# Mutating a minibinder against a Pelagibacter anti-sigma factor antagonist

The target was an anti-sigma factor antagonist from the marine bacterium Pelagibacter, or possibly one domain of it.

Target sequence: MSYPEKTENDVLIITANGEIDLENSGGLREQIASALDANTAVSIIMSDVAYIDSSGVAALIESKQRAGEGGKEFKIIKPSEAVLSVIKLAKLDSFFDIEN

The starting binder, a helical protein of 91 residues: PSRRERRRAFKRGYRRLLRIYEAREEAGELNERVEELLREVILLMLEFGANIGADPGLRERLLAALRRAVREIDDPEIREAARRLIEIVEQ

Predicted structure:
């Protein structure tokens, strides 16, 4: 399964939702990787993400690292309170490019 | 309760504790010691939730941190949330 995608202003936008855990973090990682392979800028909207654990955070970290290795842009857009709190608690808020 | 039901209960308890932490932090109601303990608990929960039951050492560390929160934090809402999580994790 994959999340909805659309392109706006040459950015590929993935809209995530629900719970991101071990059951789907691998799929998310692969979806973002494919998007980064085909685009110079990828963003993920996370406003409807109700839960994220360390496997989901790992997928986001790997996606950011992959973007950097390819000279590409990866942004997290409108993270839910649940997602933003986890990022801040893990001290990753300056690691990620976050747009509220 | 089934394994699936325990995971859902854990996720609900985790989200509740996270919301309480956020509210207290925003209000400036956490001292350094309490904030550090809650951060430790929440980070342990993030790892435990990712693979519930796979790491007995992680389970024991989480239970120890939750029990410390119950003993050391003078906040009824936090204590109640931590007690419920202890029950879930001990299953």
């Amino acid at each position: 399964m994959s999340y909805p995608e659309k392109t706006e202003n040459d950015v590929l936008i993935i809209t995530a939702n629900g719970e991101i855990d071990l059951e789907n973090s691998g799929g998310l990682r692969e979806q973002i990787a494919s998007a980064l392979d085909a685009n110079t800028a990828v963003s993920i909207i996370m406003s409807d993400v109700a839960y994220i654990d360390s496997s989901g955070v790992a997928a986001l970290i790997e996606s950011k690292q992959r973007a950097g290795e390819g000279g590409k842009e990866f942004k997290i857009i409108k993270p839910s309170e649940a997602v933003l709190s986890v990022i801040k608690l893990a001290k990753l808020d300056s690691f990620f490019d976050i747009e509220n | 309760p089934s394994r699936r039901e325990r995971r859902r209960a854990f996720k609900r308890g985790y989200r509740r504790l996270l919301r309480i932490y956020e509210a207290r932090e925003e209000a400036g109601e956490l001292n350094e010691r309490v904030e550090e303990l809650l951060r430790e608990v929440i980070l342990l929960m993030l790892e435990f939730g990712a693979n519930i039951g796979a790491d007995p050492g992680l389970r024991e560390r989480l239970l120890a941190a939750l029990r410390r929160a119950v003993r050391e934090i003078d906040d009824p809402e936090i204590r109640e949330a931590a007690r419920r999580l202890i029950e879930i994790v001990e299953q």

On one side of the target's site, loops presented acidic E19, D21, E23 and D53 along with aromatic Y51. The site continued past S54 to a largely hydrophobic helical patch formed by S85, V86, L89 and A90, with K91 just beyond.

All structures and binding outcomes here are computer predictions, not measurements.

## Design 1: I42F/L46H

For mutant I42F/L46H, predicted binding was greatly diminished. Binder I42 had rested against target L89, while binder L46 touched target D53 and V86 and made backbone hydrogen bonds with S54. The mutant could not be placed reliably, so a poor fit of the two rings is only a guess. The starting binder remained the current lead.

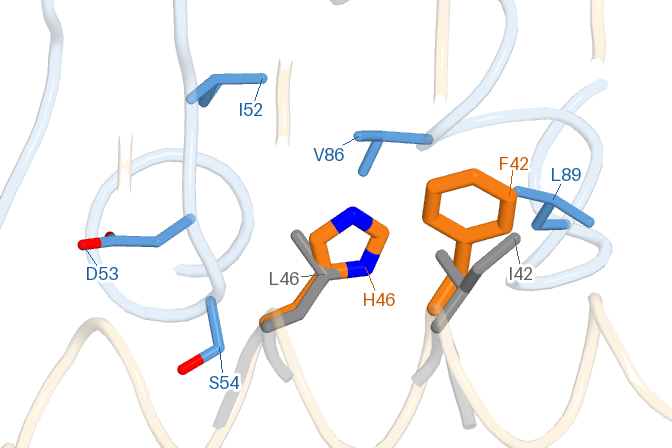
L46H and I42F, with old side chains in gray, new ones in orange, and target I52, D53, S54, V86 and L89 in blue. Each close-up shows one of several predicted models, with close polar atoms joined by dashes; some don't hold up in repeat predictions, and the text doesn't count them.

## Design 2: I42L/A50G

When I42L/A50G was applied, binding was predicted to strengthen greatly. Binder L42 still met target L89, while G50 gave up alanine's contact with target D53. Binder Y21 also left target L89, and binder E22 no longer sat near the like charge of target E81.

Leucine's shape or the missing methyl group may have let the helices settle more comfortably, but neither mutation was tested alone. This became the current lead.

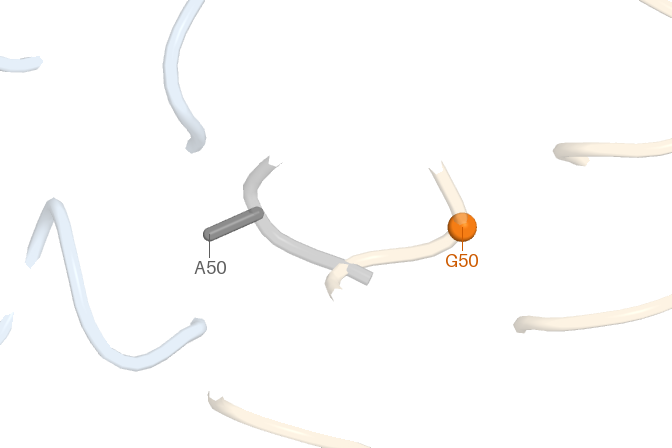
A50G, with the old binder laid onto the new pose and no target residue close enough to draw.

## Design 3: R39L/L46K

Once R39L/L46K was introduced, the modelled interaction weakened sharply. Binder R39 had lain against target L89 and K91 and hydrogen-bonded to the L89 backbone. No dependable pose emerged, but leucine's side chain cannot make that bond, and lysine at binder position 46 would bring a charge near hydrophobic target V86. Both mutations were dropped.

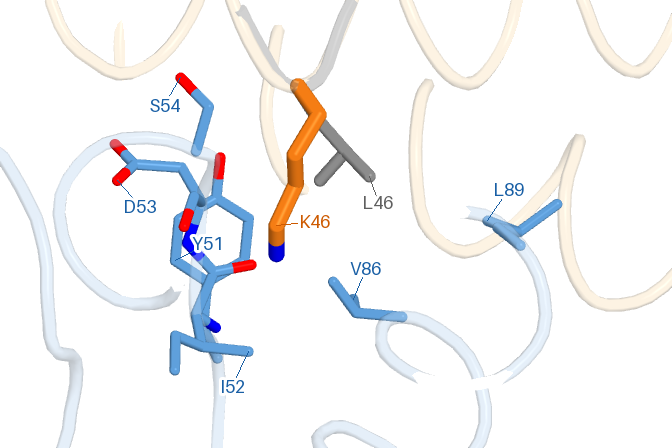
L46K laid onto the earlier pose, near target D53, S54, V86 and L89.

## Design 4: E22L/R39V

The E22L/R39V variant was predicted to bind much less strongly. The new leucine and valine still touched target S85 and L89, respectively, but the hydrogen bonds to both were gone. Nonpolar contact was apparently a poor substitute, and the lead stayed.

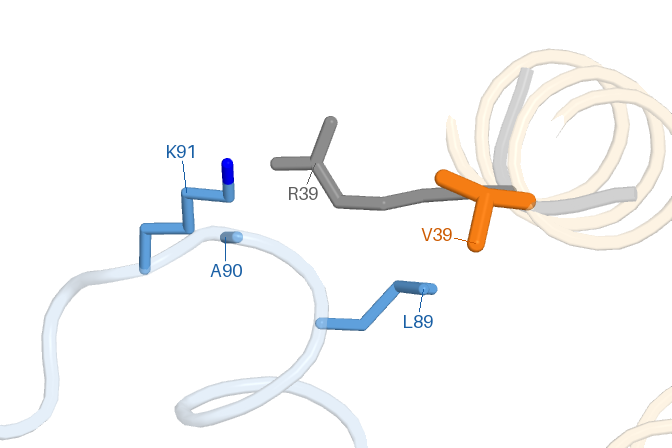
R39V beside target L89, A90 and K91.

## Design 5: L42M/N51D

Scoring L42M/N51D suggested far poorer binding. Binder M42 kept the contact with target L89, and binder position 51 lost only a faint touch on target L22. These small changes do not explain the drop. Neither mutation was kept.

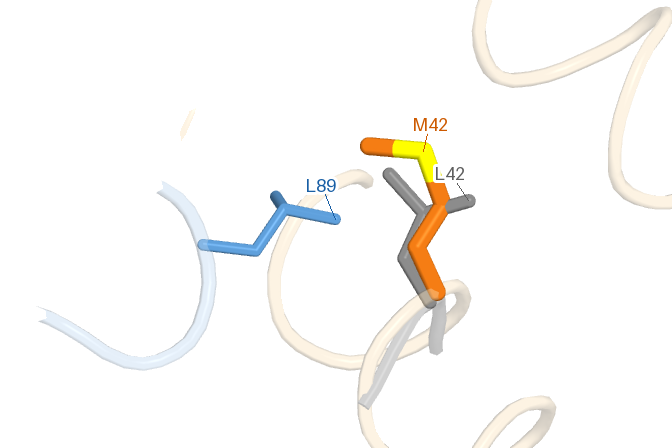
L42M beside target L89.

## Design 6: R15I/G53L

The R15I/G53L variant was computed to be a worse binder than the current lead. Binder I15 stayed against target Y51 but lost arginine's salt bridge to target E19, and binder R39 slipped off target K91. The binder's loop position 53 had no lasting contact either way. The cost may have come from the lost contacts or from replacing a flexible loop glycine, and the pair was discarded.

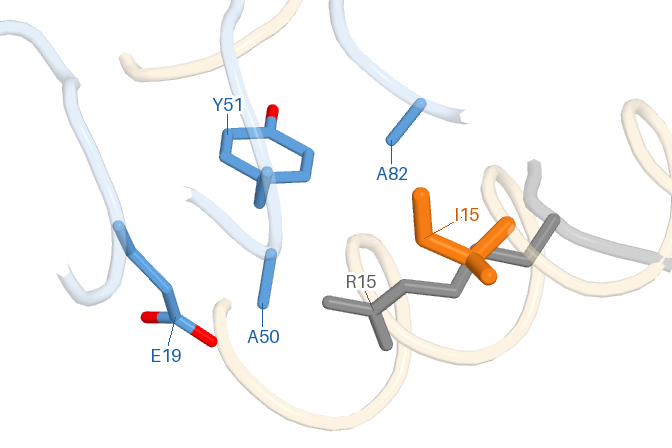
R15I with target E19, A50, Y51 and A82.

## Design 7: Y14N/E22W/R39L/L43F

For mutant Y14N/E22W/R39L/L43F, predicted binding fell steeply. Binder W22 spread over target S85, K88 and L89 and hydrogen-bonded to the S85 backbone. Binder F43 reached target A90, and binder N14 still met target Y51.

However, binder L39 lost the hydrogen bond to target L89, and binder L18 left target S85. These losses may have outweighed the added contact. The lead was unchanged.

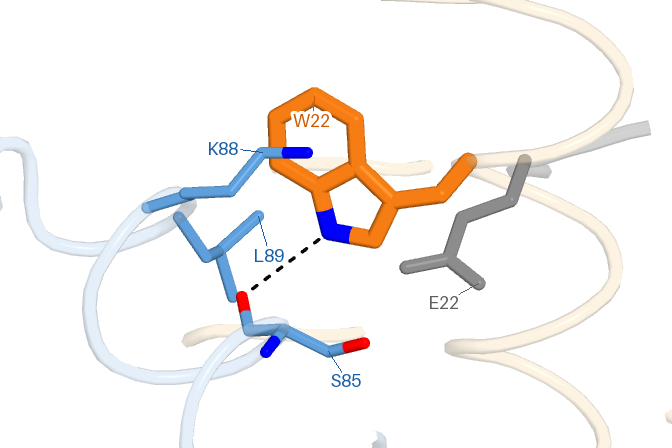
E22W with target S85, K88 and L89.

## Design 8: R7Y/R39Y

With R7Y/R39Y applied, binding was expected to weaken greatly. Binder position 7 traded a salt bridge with target E23 for contact with D21. Binder Y39 kept the hydrogen bond to the target's L89 backbone, so that bond alone was not enough. Removing two positive charges near a partly acidic site may have hurt, and both arginines stayed.

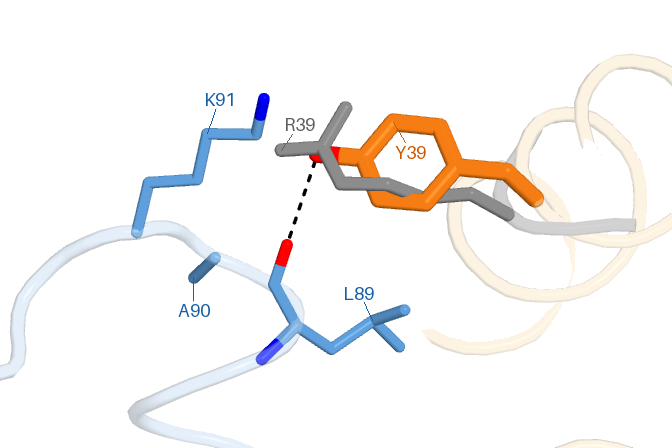
R39Y near target L89, A90 and K91.

## Design 9: L18K/L42I/L46F/N51D

Once L18K/L42I/L46F/N51D was introduced, the computed interaction weakened. Binder F46 covered target D53, S54, V57 and V86, binder K18 hydrogen-bonded to target S85, and binder D51 remained marginal.

Meanwhile, target L89 lost binder R39 and was only grazed by binder I42, and binder E22 lost its bond to target S85. Gains on one side seem to have loosened the other, and the design was set aside.

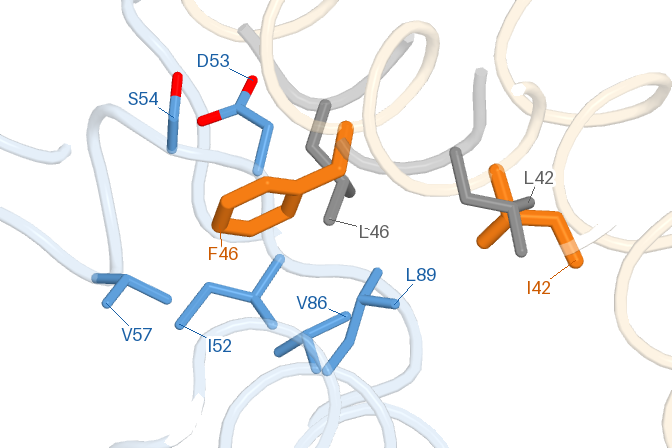
L46F and L42I with target D53, S54, V57, V86 and L89.

## Design 10: R15P/L43A

Scoring R15P/L43A pointed to much poorer binding. Binder R15 had engaged target E19 and Y51, and binder L43 had leaned on target L89. The new pose was too uncertain to read, but proline tends to disrupt helices, and alanine offers less hydrophobic surface. Neither went forward.

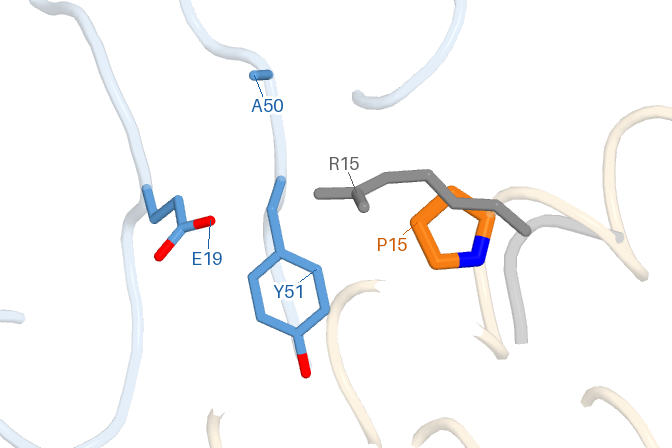
R15P with target E19, A50 and Y51.

## Design 11: L18M/I73V

The L18M/I73V variant was predicted to be a better binder than the current lead. Binder L18 had touched target S85, whereas the longer, flexible methionine reached both S85 and L89. The binder's loop position 73 stayed off the interface. Extra coverage of target L89 is a plausible cause, though I73V may also have contributed. Both were carried forward.

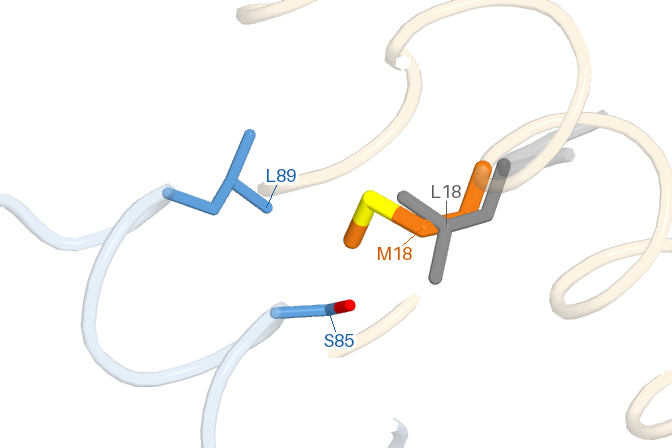
L18M beside target S85 and L89.

## Design 12: R15L/I20L/A23E/I52G

For mutant R15L/I20L/A23E/I52G, predicted binding was enhanced. By now binder R15 only brushed target E19, A50 and Y51, so unlike in design 6, there was no salt bridge to lose. Its leucine replacement grazed target A50, Y51 and A82.

Binder G52 lightly touched target L22, and binder positions 20 and 23 made no consistent contact. Such faint contacts leave the gain unexplained. All four mutations joined the lead.

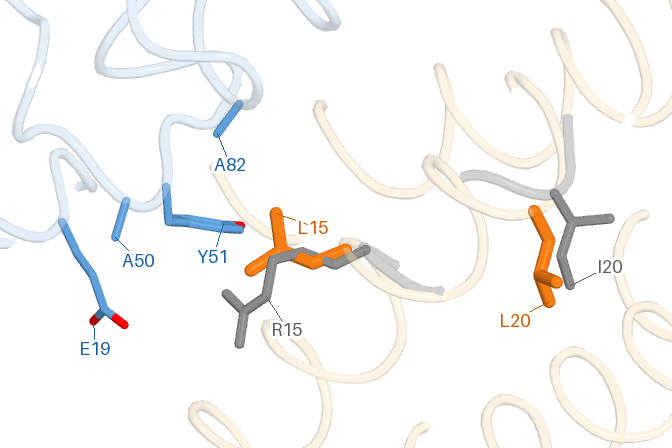
R15L and I20L with target E19, A50, Y51 and A82.

## Design 13: R61A/E87A

When R61A/E87A was applied, binding was expected to stay about the same. These positions, in binder helices 3 and 4, did not engage the target before or after, which probably explains the tolerance. The lead was retained.

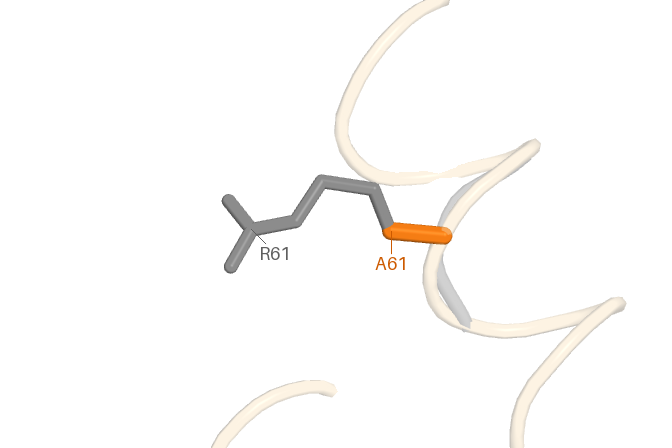
R61A, with no target residue near enough to show.

## Design 14: K11Q/Y14M/L15M/N51W

Once K11Q/Y14M/L15M/N51W was introduced, the modelled interaction became far weaker. Binder Q11 lost lysine's salt bridges to target E19 and D21, and binder M14 lost tyrosine's contact with target Y51. Binder M15 met target E81 and A82, while binder W51 merely skimmed target L22.

Elsewhere, binder R7 switched from target E23 to D21, and binder R39 stopped packing against target L89. A disrupted hold on the acidic loop and target Y51 may explain the drop. None of the four was kept.

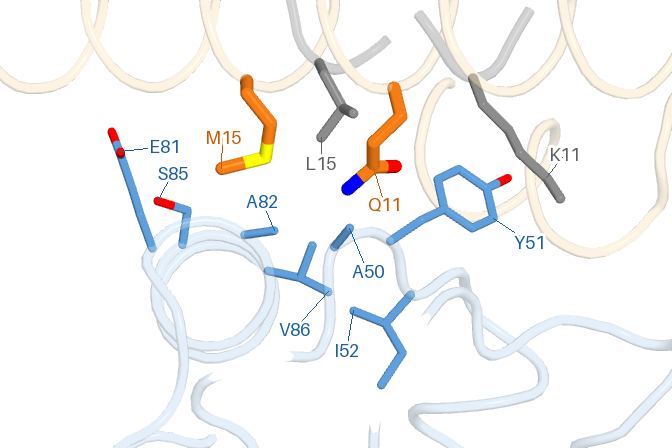
K11Q and L15M with target Y51, E81, A82 and V86.

## Design 15: P56E/E60A

Scoring P56E/E60A suggested essentially unchanged binding. Both positions lay in binder helix 3, where neither old nor new side chains held on to the target. The lead stood.

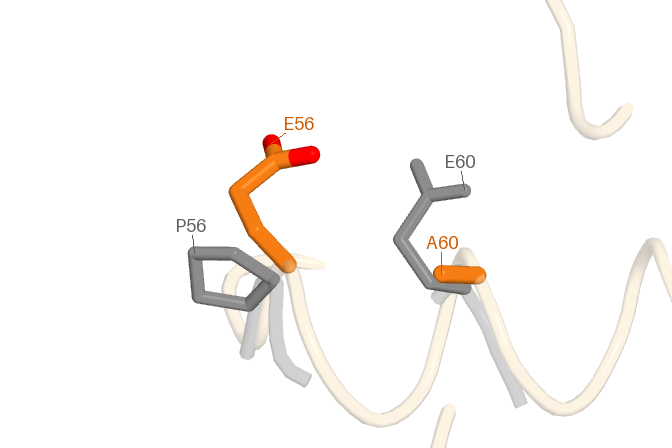
P56E and E60A, with no target residue within drawing range.

## Design 16: K11Q/L15V/L46M/G49Q

The K11Q/L15V/L46M/G49Q variant was modelled as a far worse binder than the current lead. Binder M46 preserved the hydrogen bonds with target S54 but lost target L89. Binder Q49 settled against target D53, and binder V15 stayed peripheral.

Binder Q11 hydrogen-bonded to target D21, while binder R8 took over the salt bridges to E19 and D21. As in design 14, losing binder K11 is a suspect, though it was never changed alone. The design was dropped.

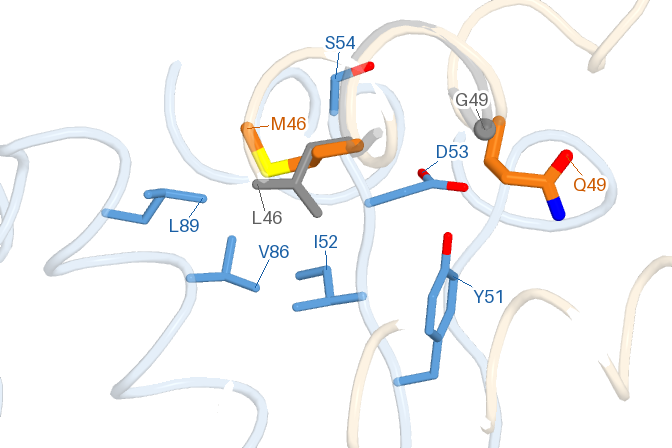
L46M and G49Q with target Y51, D53, S54, V86 and L89.

## Design 17: E25K/P56E

For mutant E25K/P56E, predicted binding was roughly preserved. Neither position, in binder helices 1 and 3, made lasting target contact. Binder R39 regained contact with target K91 to no evident benefit, and the lead stayed.

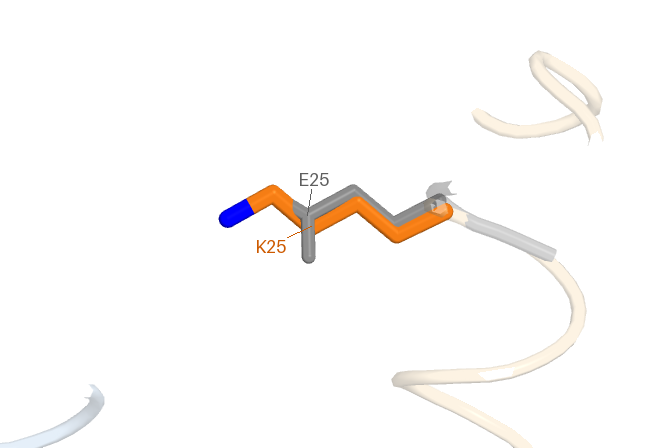
E25K, with no target residue close enough to appear.

## Design 18: K11F/E22H/L46R/E47Y

When K11F/E22H/L46R/E47Y was applied, binding was predicted to weaken severely. No trustworthy pose was found. Phenylalanine could not replace binder K11's salt bridges, and arginine would put a charge where binder L46 had met target V86 and L89. Binder E22's bond to target S85 was also at risk, whereas binder E47 had only grazed target S54. All four were discarded.

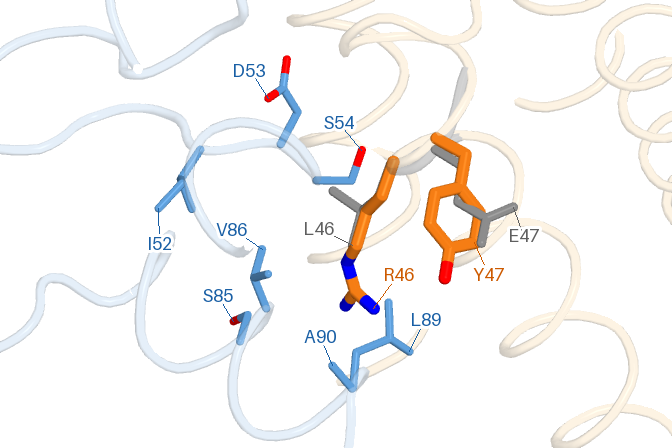
L46R and E47Y laid onto the earlier pose, near target D53, S54, V86 and L89.

## Design 19: A54R/R61A

Once A54R/R61A was introduced, the computed interaction was little altered. The binder's loop position 54 and helix 3 position 61 had no stable target contact in either form, and the lead was kept.

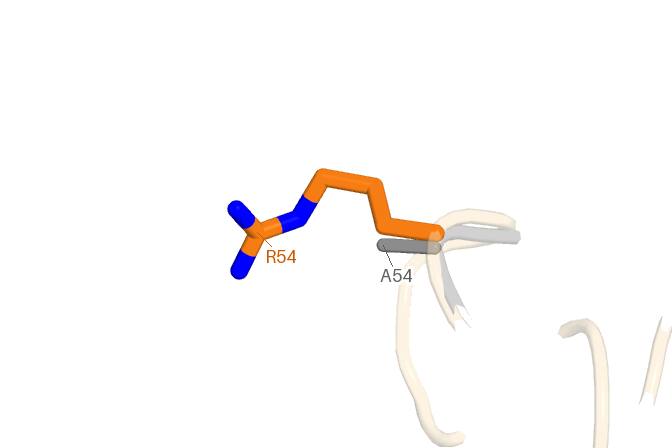
A54R, with no target residue near enough to draw.

## The final design: R15L/L18M/I20L/A23E/I42L/A50G/I52G/I73V

Design 12, which included the mutations from designs 2 and 11, was the best overall. It was predicted to bind far better than the starting binder, with a confidently modelled interface.

Final sequence: PSRRERRRAFKRGYLRLMRLYEEREEAGELNERVEELLREVLLLMLEFGGNGGADPGLRERLLAALRRAVREVDDPEIREAARRLIEIVEQ

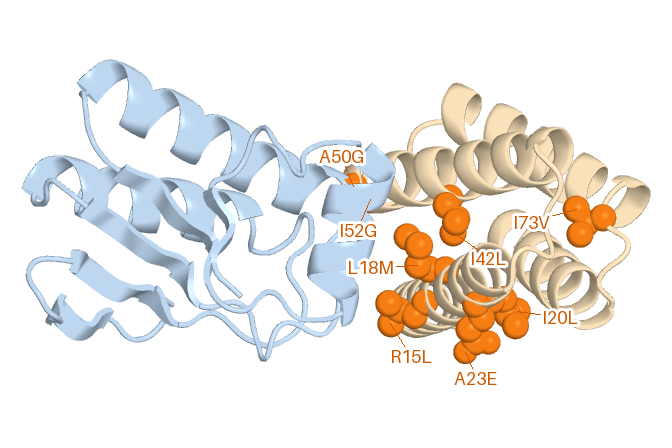
The final complex, with the target in pale blue, the binder in pale orange, and side chains that differ from the start as orange spheres.

## What this target wants

Because mutations always came in groups, single-position preferences are inferences. Along binder helix 1, the predictions favor positive charges facing the acidic loop: R7 for target E23, and K11 for target E19 and D21. Further along, they favor an aromatic Y14 against target Y51, a flexible hydrophobic M18 spanning target S85 and L89, and a polar E22 hydrogen-bonded to target S85.

On binder helix 2, they favor leucines at 42, 43 and 46 around target L89, with position 46 also meeting target D53 and V86 and making backbone hydrogen bonds with S54. They also favor a long, hydrogen-bonding arginine at 39 to reach the target's L89 backbone. Glycine at binder position 50 accompanied the largest gain.

The predictions argue against a charge at binder position 46, proline within helix 1, and replacing the binder's K11, R39 or L46. Bulkier residues that added contact while existing hydrogen bonds were lost did not pay off, and the mutations tried on helices 3 and 4 made little predicted difference.